An aspartate near the end of a helix marks the site on the target, a DUF1904 domain-containing protein, where the starting nanobody gathers the backbone of its CDR2 loop into a cluster of hydrogen bonds. All structures and binding effects described here are model predictions, and experiments might show otherwise.

Target sequence: MPHIVFRGITTEQLKHISKPLVEELAEICECGTDNFTLELPSSTFVFNGEEIEAFPLIEVKWFERGQEIRNRFAKAITTYVMDFGLPEVEVVFTVFTESAYYINGKHCAS

Starting nanobody: EVQLVESGGGLVQAGGSLRLSCAASGRTSIIDFMGWFRQAPGKERTFVARIGGIVGGTYYADSVKGRFTISRDNAKNTVYLQMNSLKPEDTAIYYCAADTKDSGPGEYDYWGQGTQVTVSS

Co-folded model of the target and the binder:
């Protein structure tokens, strides 16, 4: 169920790492690789009235698994993205509430 | 555990070249990045270069960009630092380091013992 949004990298970069990254993340979460969605939206970074290149920003949207698993998840994403030769990568987590998440009109609580 | 062994240091004239090697052994499959750091006498250790294990992207400190090249031979578990156009200010002990799955976030957990590079004017 993790939904991971990548900003500041290319489609080819994401395609290149997607399989090994998801395999590692699935192992960390002890779940199947079919639980992961990777998304690359078009984005423009703006600073002080100008378009800029920013460090990649990755948002992980998921159901909470505690700090220890979160640290391992963030480390894995950071490692794969930094491997493109980048000096800094930012990862941020947004937590789903089960009763607010719907699949085919049914929420995930109980 | 991971063990790192540097070699290739020595004395060289300014403008010259050296190639450092770092051989990794042990549980090398856990290595995410390998890099080079250096420490001049009485100074803090500073970053020089790193190379990734998956894509192989490289990153360099500004002070060495264009002069130094990091490369990797995965079959030998060895990383190289080709140092060209050497300057007296490049004089330091050069350390190989590995960022691994054992590391805390953003930390290099394994270090070699270092190899001396001395650049004479």
């Amino acid at each position: 169920m993790p939904h991971i949004v990548f900003r500041g990298i290319t489609t080819e970069q994401l395609k290149h790492i997607s399989k090994p990254l998801v395999e590692e993340l699935a192992e960390i979460c002890e779940c199947g690789t079919d639980n992961f969605t990777l998304e690359l939206p078009s984005s423009t970074f703006v600073f002080n009235g100008e378009e800029i290149e920013a460090f990649p920003l990755i948002e992980v949207k998921w159901f909470e698994r505690g700090q220890e698993i979160r640290n391992r998840f963030a480390k894995a994403i950071t490692t794969y993205v930094m491997d493109f030769g980048l000096p800094e990568v930012e990862v941020v987590f947004t937590v789903f509430t089960e009763s607010a998440y719907y699949i085919n009109g049914k929420h995930c609580a109980s | 555990e991971v063990q790192l062994v540097e070699s290739g240091g020595g004395l060289v004239q300014a403008g010259g070249s050296l190639r450092l090697s770092c051989a990794a052994s042990g549980r090398t499959s856990i290595i995410d990045f390998m890099g080079w750091f250096r420490q001049a006498p009485g100074k803090e250790r500073t970053f020089v270069a790193r190379i990734g294990g998956i894509v192989g992207g490289t990153y360099y400190a500004d002070s060495v960009k264009g002069r130094f090249t990091i490369s990797r031979d995965n079959a030998k578990n060895t990383v190289y630092l080709q140092m060209n156009s050497l300057k007296p200010e490049d004089t330091a002990i050069y350390y190989c380091a590995a960022d691994t799955k054992d590391s805390g976030p953003g930390e290099y957990d394994y270090w070699g013992q270092g190899t001396q590079v001395t650049v004479s004017s």

Numbering is sequential along each chain rather than by an antibody scheme. Each round makes substitutions in the parent sequence, the best binder so far.

Round 1 makes F33→Y in CDR1, where the phenylalanine rests against target T79, M82 and D83. The variant shows poorer predicted binding. Tyrosine keeps those contacts and adds hydrogen bonds to the backbone of T79 and D83, so the contacts do not explain the loss. Burying the hydroxyl may cost more than the bonds repay.

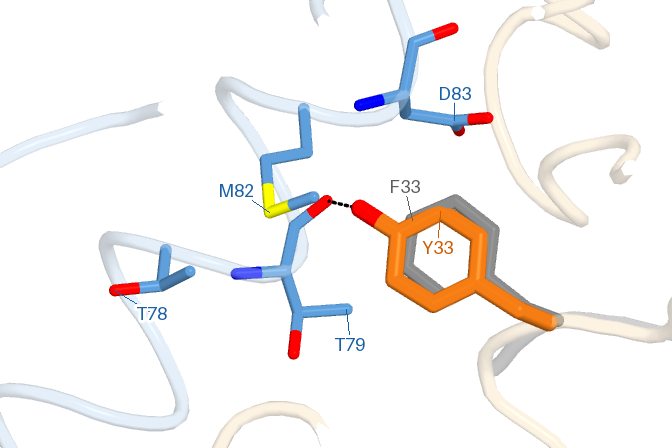
F33→Y, with the old side chain gray, the new one orange, and target T78, T79, M82 and D83 blue. Here and below, any dashes link polar atoms that lie close in one sampled model; a bond that most other predictions lack is treated as absent in the text.

Round 2 considers G53→Y/G56→R/Y59→W in CDR2. Both glycines hydrogen-bond through their backbones to target D83, and the tyrosine lies against target P87. Predicted affinity is sharply lowered, and the binder cannot be placed reliably. The added bulk may distort the loop, though no single substitution can be blamed.

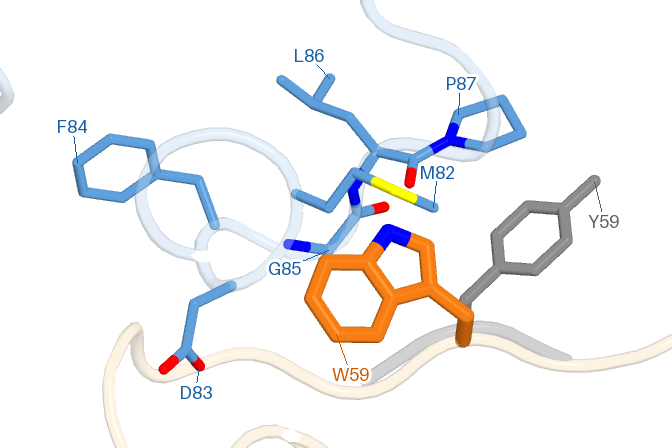
Y59→W, laid onto the earlier pose, beside target G85, L86 and P87.

Round 3 introduces S29→F/F33→A/V55→F. The serine has no steady partner, F33 covers target T79, M82 and D83, and V55 meets target D83 and F84. It seems from the model that the variant binds far less strongly, with no dependable pose. Losing the ring at position 33 or crowding position 55 could be responsible.

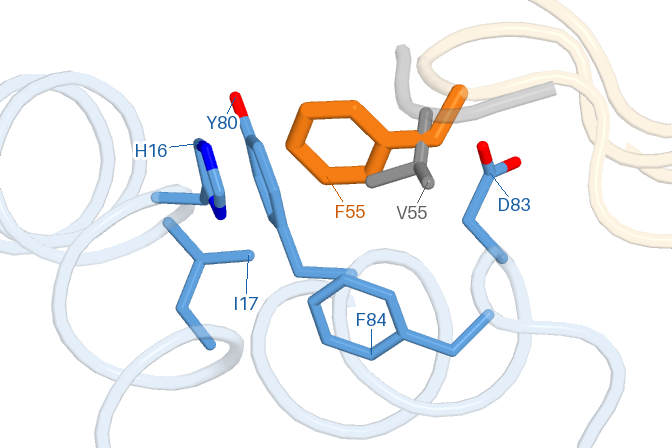
V55→F among target H16, I17, Y80, D83 and F84.

Round 4 makes D99→E/G106→N in CDR3. The aspartate forms a salt bridge with target K75, while the glycine has no steady contact. The pair strengthens predicted binding and enters the parent sequence. In this model E99 only grazes target K75, and N106 brushes target M82. Such light contacts leave the gain unexplained.

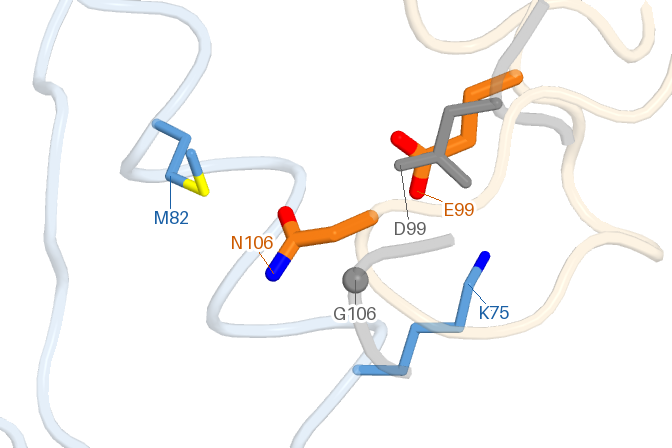
D99→E/G106→N with target K75 and M82.

Round 5 tests G52→H/V55→W. The glycine lies just within reach of target D83, while the valine sits against target H16, D83 and F84 and bonds to D83 through its backbone. The variant is predicted to be much less able to bind. No reliable pose emerges, perhaps because large rings cannot fit so close to the helix.

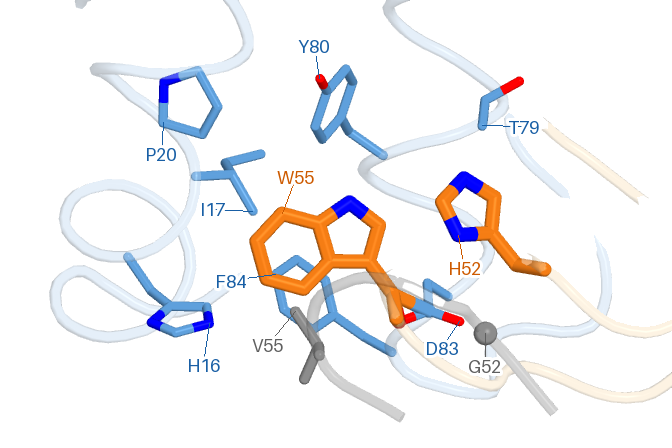
G52→H/V55→W near target H16, Y80, D83 and F84.

Round 6 makes S103→E at a CDR3 residue whose backbone hydrogen-bonds to target K75. The variant shows poorer computed binding. That bond survives and binder P105 gains contact with target T78, but binder K101 loses its salt bridge to target E24. The substitution may rearrange the loop at that bridge's expense.

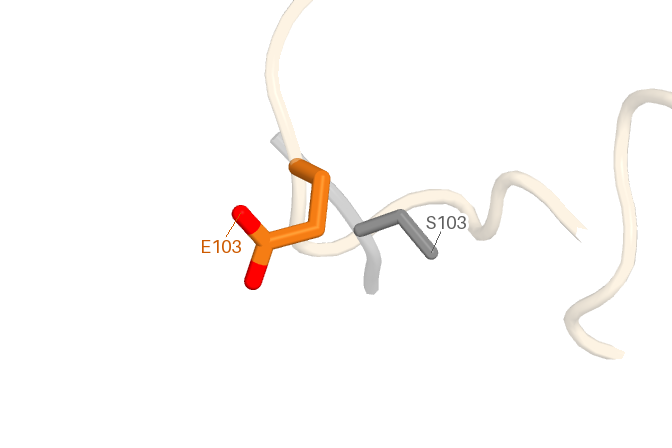
S103→E, with no target residue near enough to be drawn.

Round 7 considers I54→H in CDR2, where the isoleucine leans on target Y80 and its backbone bonds to target D83. Predicted affinity is raised, and the histidine is carried forward. The contacts are unchanged and give no clear reason, although a flat, partly polar ring may suit the target tyrosine better than a branched aliphatic group.

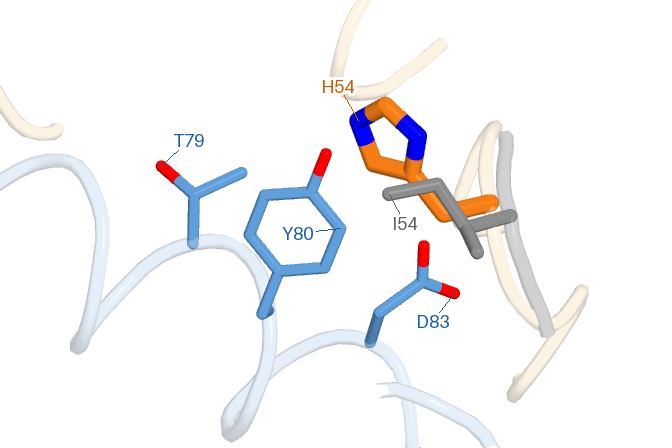
I54→H beside target T79, Y80 and D83.

Round 8 applies K101→R to the CDR3 lysine paired with target E24. The modelled variant seems to bind about as strongly as the parent sequence, which keeps its lysine. Arginine preserves the bridge, lies along E24 and also pairs with target E27. An extra surface ion pair may gain little in competition with water.

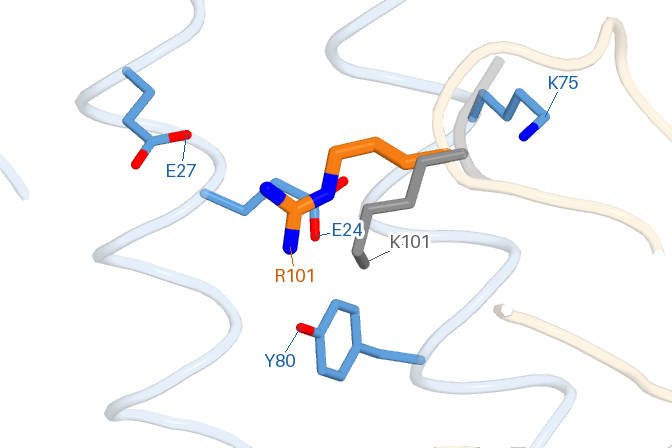
K101→R with target E24, E27, K75 and Y80.

Round 9 makes F33→V/G57→T. The phenylalanine covers target T79, M82 and D83, and the glycine bonds to D83, backbone to backbone. The pair greatly weakens predicted binding, leaving the pose uncertain. Valine may cover too little of the helix, or threonine may resist a turn that glycine adopts easily.

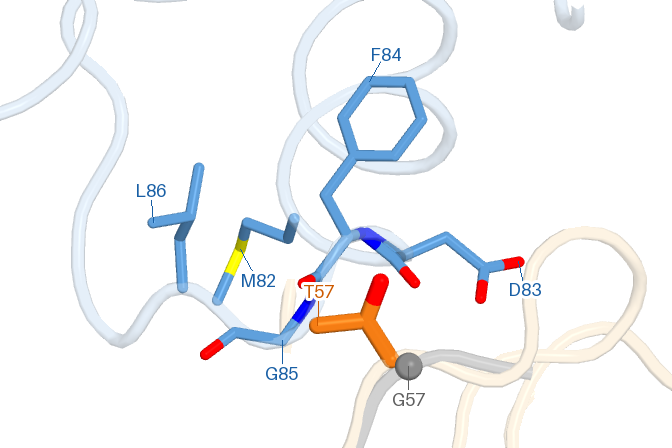
G57→T, laid onto the earlier pose, beside target M82 through L86.

Round 10 tests G52→M alone, at the glycine that skims target D83. The binder is expected to be far less able to bind, and it has no trustworthy placement. This isolated substitution suggests that position 52 matters for the space or backbone freedom that glycine provides, despite its faint contact.

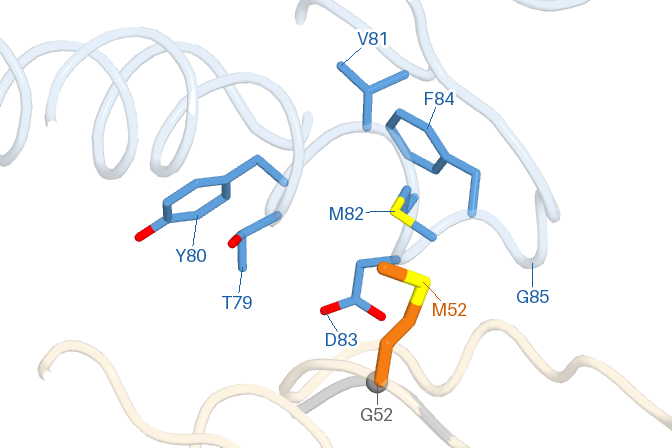
G52→M, laid onto the earlier pose, beside target T79 through G85.

Round 11 introduces Y59→N/S103→D, replacing the ring against target P87 and the serine whose backbone bonds to target K75. The variant shows much poorer predicted binding. N59 now touches target G85 and bonds to its backbone, D103 keeps the K75 bond, and binder P105 settles against K75. Losing the ring-on-proline contact is a plausible cost, but the acid at 103 may also contribute.

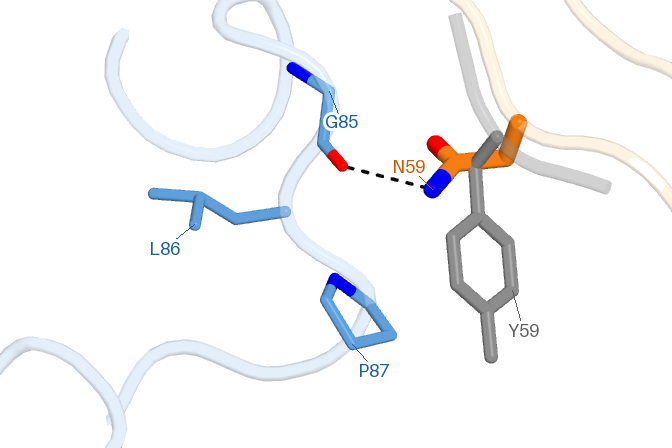
Y59→N with target G85, L86 and P87.

Round 12 considers D32→Q in CDR1. In the parent sequence, this aspartate pairs with target K75 and touches target T79. Modelled affinity is lowered. Glutamine stays against T79 and hydrogen-bonds to it but cannot form the salt bridge. Binder E99, which bridges to K75 in the current parent, also loses that link, as does binder K101 with target E24. The charge at 32 probably supports a wider network.

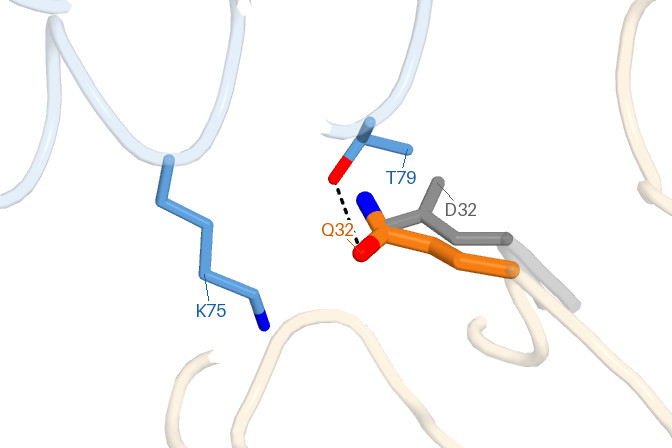
D32→Q beside target K75 and T79.

Round 13 makes G53→M/G104→Q/P105→V. The backbone of G53 bonds to target D83, while the two CDR3 residues scarcely reach target K75. The prediction suggests that this variant binds more strongly, and it becomes the parent sequence. M53 retains the backbone bond and Q104 remains peripheral, but V105 nestles against target K75, T78 and M82. That nonpolar packing is a likely contributor, though it is not tested alone.

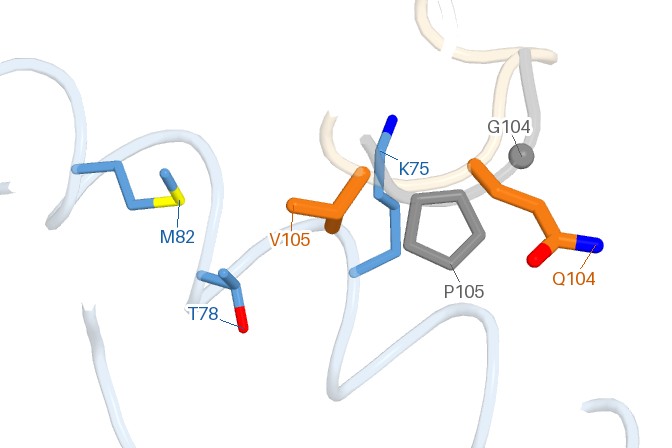
G104→Q/P105→V with target K75, T78 and M82.

Round 14 applies G52→V/G56→E/G57→S around target D83, which G52 grazes and the other two glycines hold through their backbones. The combination severely weakens computed binding, and no pose is well supported. New side chains may deform the turn, and the glutamate could also repel D83.

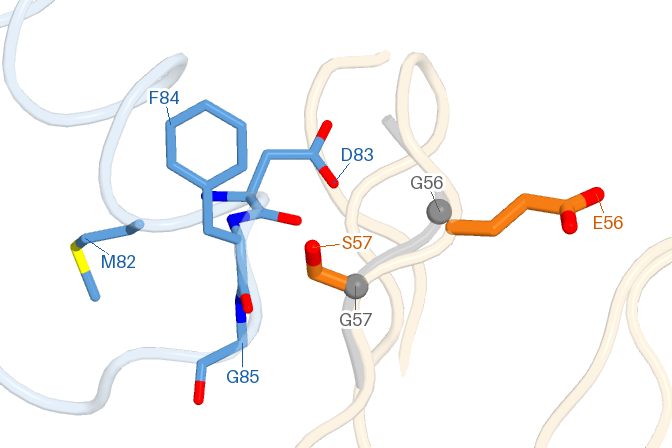
G56→E/G57→S, laid onto the earlier pose, near target M82 through G85.

Round 15 tests H54→E/K101→Y, replacing the histidine against target Y80 and the lysine paired with target E24. The variant is predicted to leave the binder less able to bind. E54 keeps the histidine's contacts, whereas Y101 exchanges the salt bridge for a backbone bond to target K75. Binder M53 loses its bond to target D83, and binder E99 its bridge to K75. Lost ion pairs and a new acid near D83 could both matter.

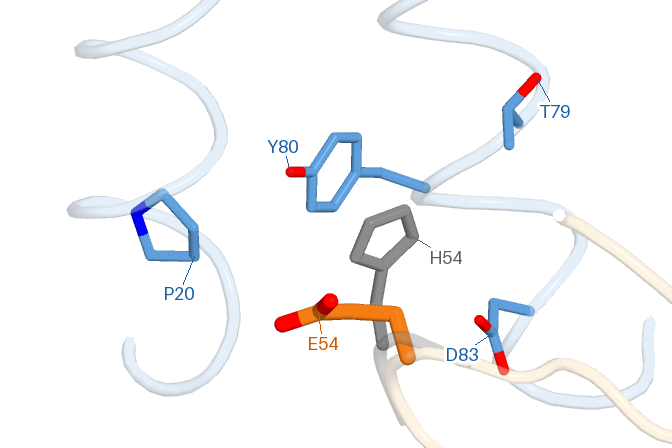
H54→E among target P20, T79, Y80 and D83.

Round 16 makes G52→K, again at the glycine lightly touching target D83. The variant shows far poorer predicted binding and cannot be positioned with confidence. Even a charge complementary to D83 is not accommodated, which points to a limit of space or backbone geometry.

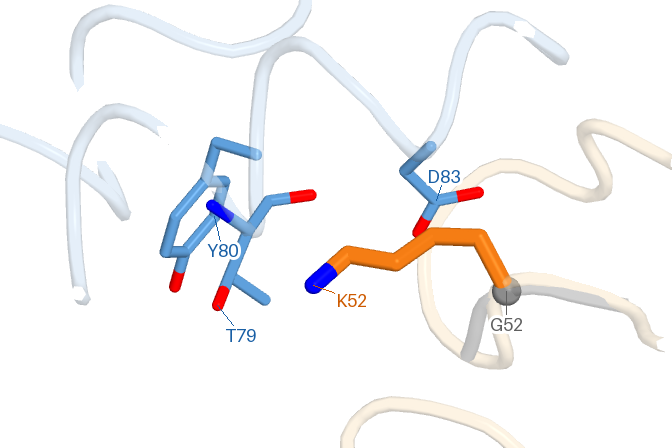
G52→K, laid onto the earlier pose, with target T79, Y80 and D83.

Round 17 considers T58→I/S103→Y. The CDR2 threonine brushes target G85, and the serine backbone bonds to target K75. Relative to the parent sequence, predicted affinity is lowered. I58 remains marginal, while Y103 loses the hydrogen bond. Binder D32 no longer pairs with K75, and binder V105 leaves target K75 and T78. The clustering of these losses suggests a displaced CDR3, although the two substitutions are not separated.

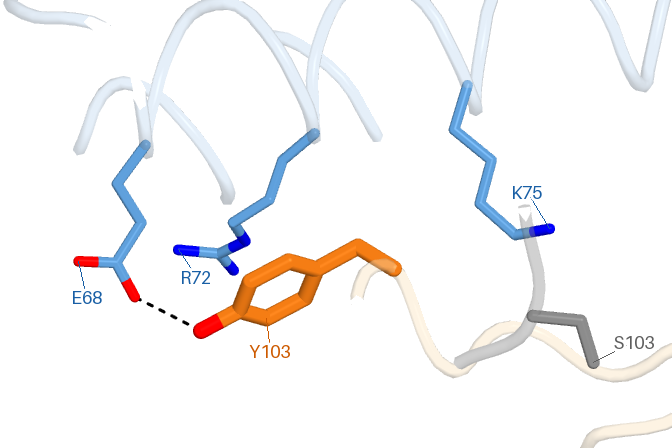
S103→Y, with the old binder laid onto the new pose, near target E68, R72 and K75.

The best design overall comes from round 13. It carries G53→M/I54→H/D99→E/G104→Q/P105→V/G106→N, has a confidently modelled interface, and is predicted to bind far better than the starting nanobody.

Final sequence: EVQLVESGGGLVQAGGSLRLSCAASGRTSIIDFMGWFRQAPGKERTFVARIGMHVGGTYYADSVKGRFTISRDNAKNTVYLQMNSLKPEDTAIYYCAAETKDSQVNEYDYWGQGTQVTVSS

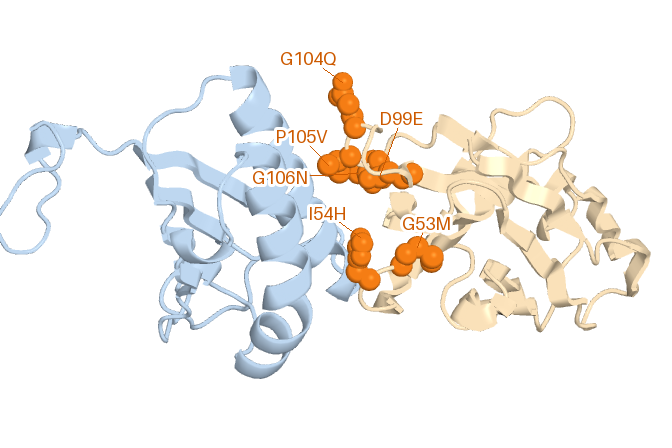
The whole final complex, with the target pale blue, the binder pale orange, and side chains that differ from the start as orange spheres.

The predictions favor a binder that holds target D83 with the backbone of CDR2 residues 53 to 57. Glycine is preferred at 52, where every replacement tried is strongly disfavored. It is also the safer choice at 56 and 57, though these are changed only in combinations. Position 53 accepts methionine, and histidine outperforms isoleucine at 54, against target Y80.

Around this loop, the favored packing places binder F33 on target T79 and M82, V55 on target H16 and F84, Y59 on target P87, and V105 on target K75, T78 and M82. The favored charges are acids at binder positions 32 and 99, facing target K75, and lysine or arginine at 101, facing target E24. The models argue against crowding the CDR2 glycines at 52, 56 and 57, adding a hydroxyl to F33, neutralizing D32, or replacing S103 with an acidic or bulky residue.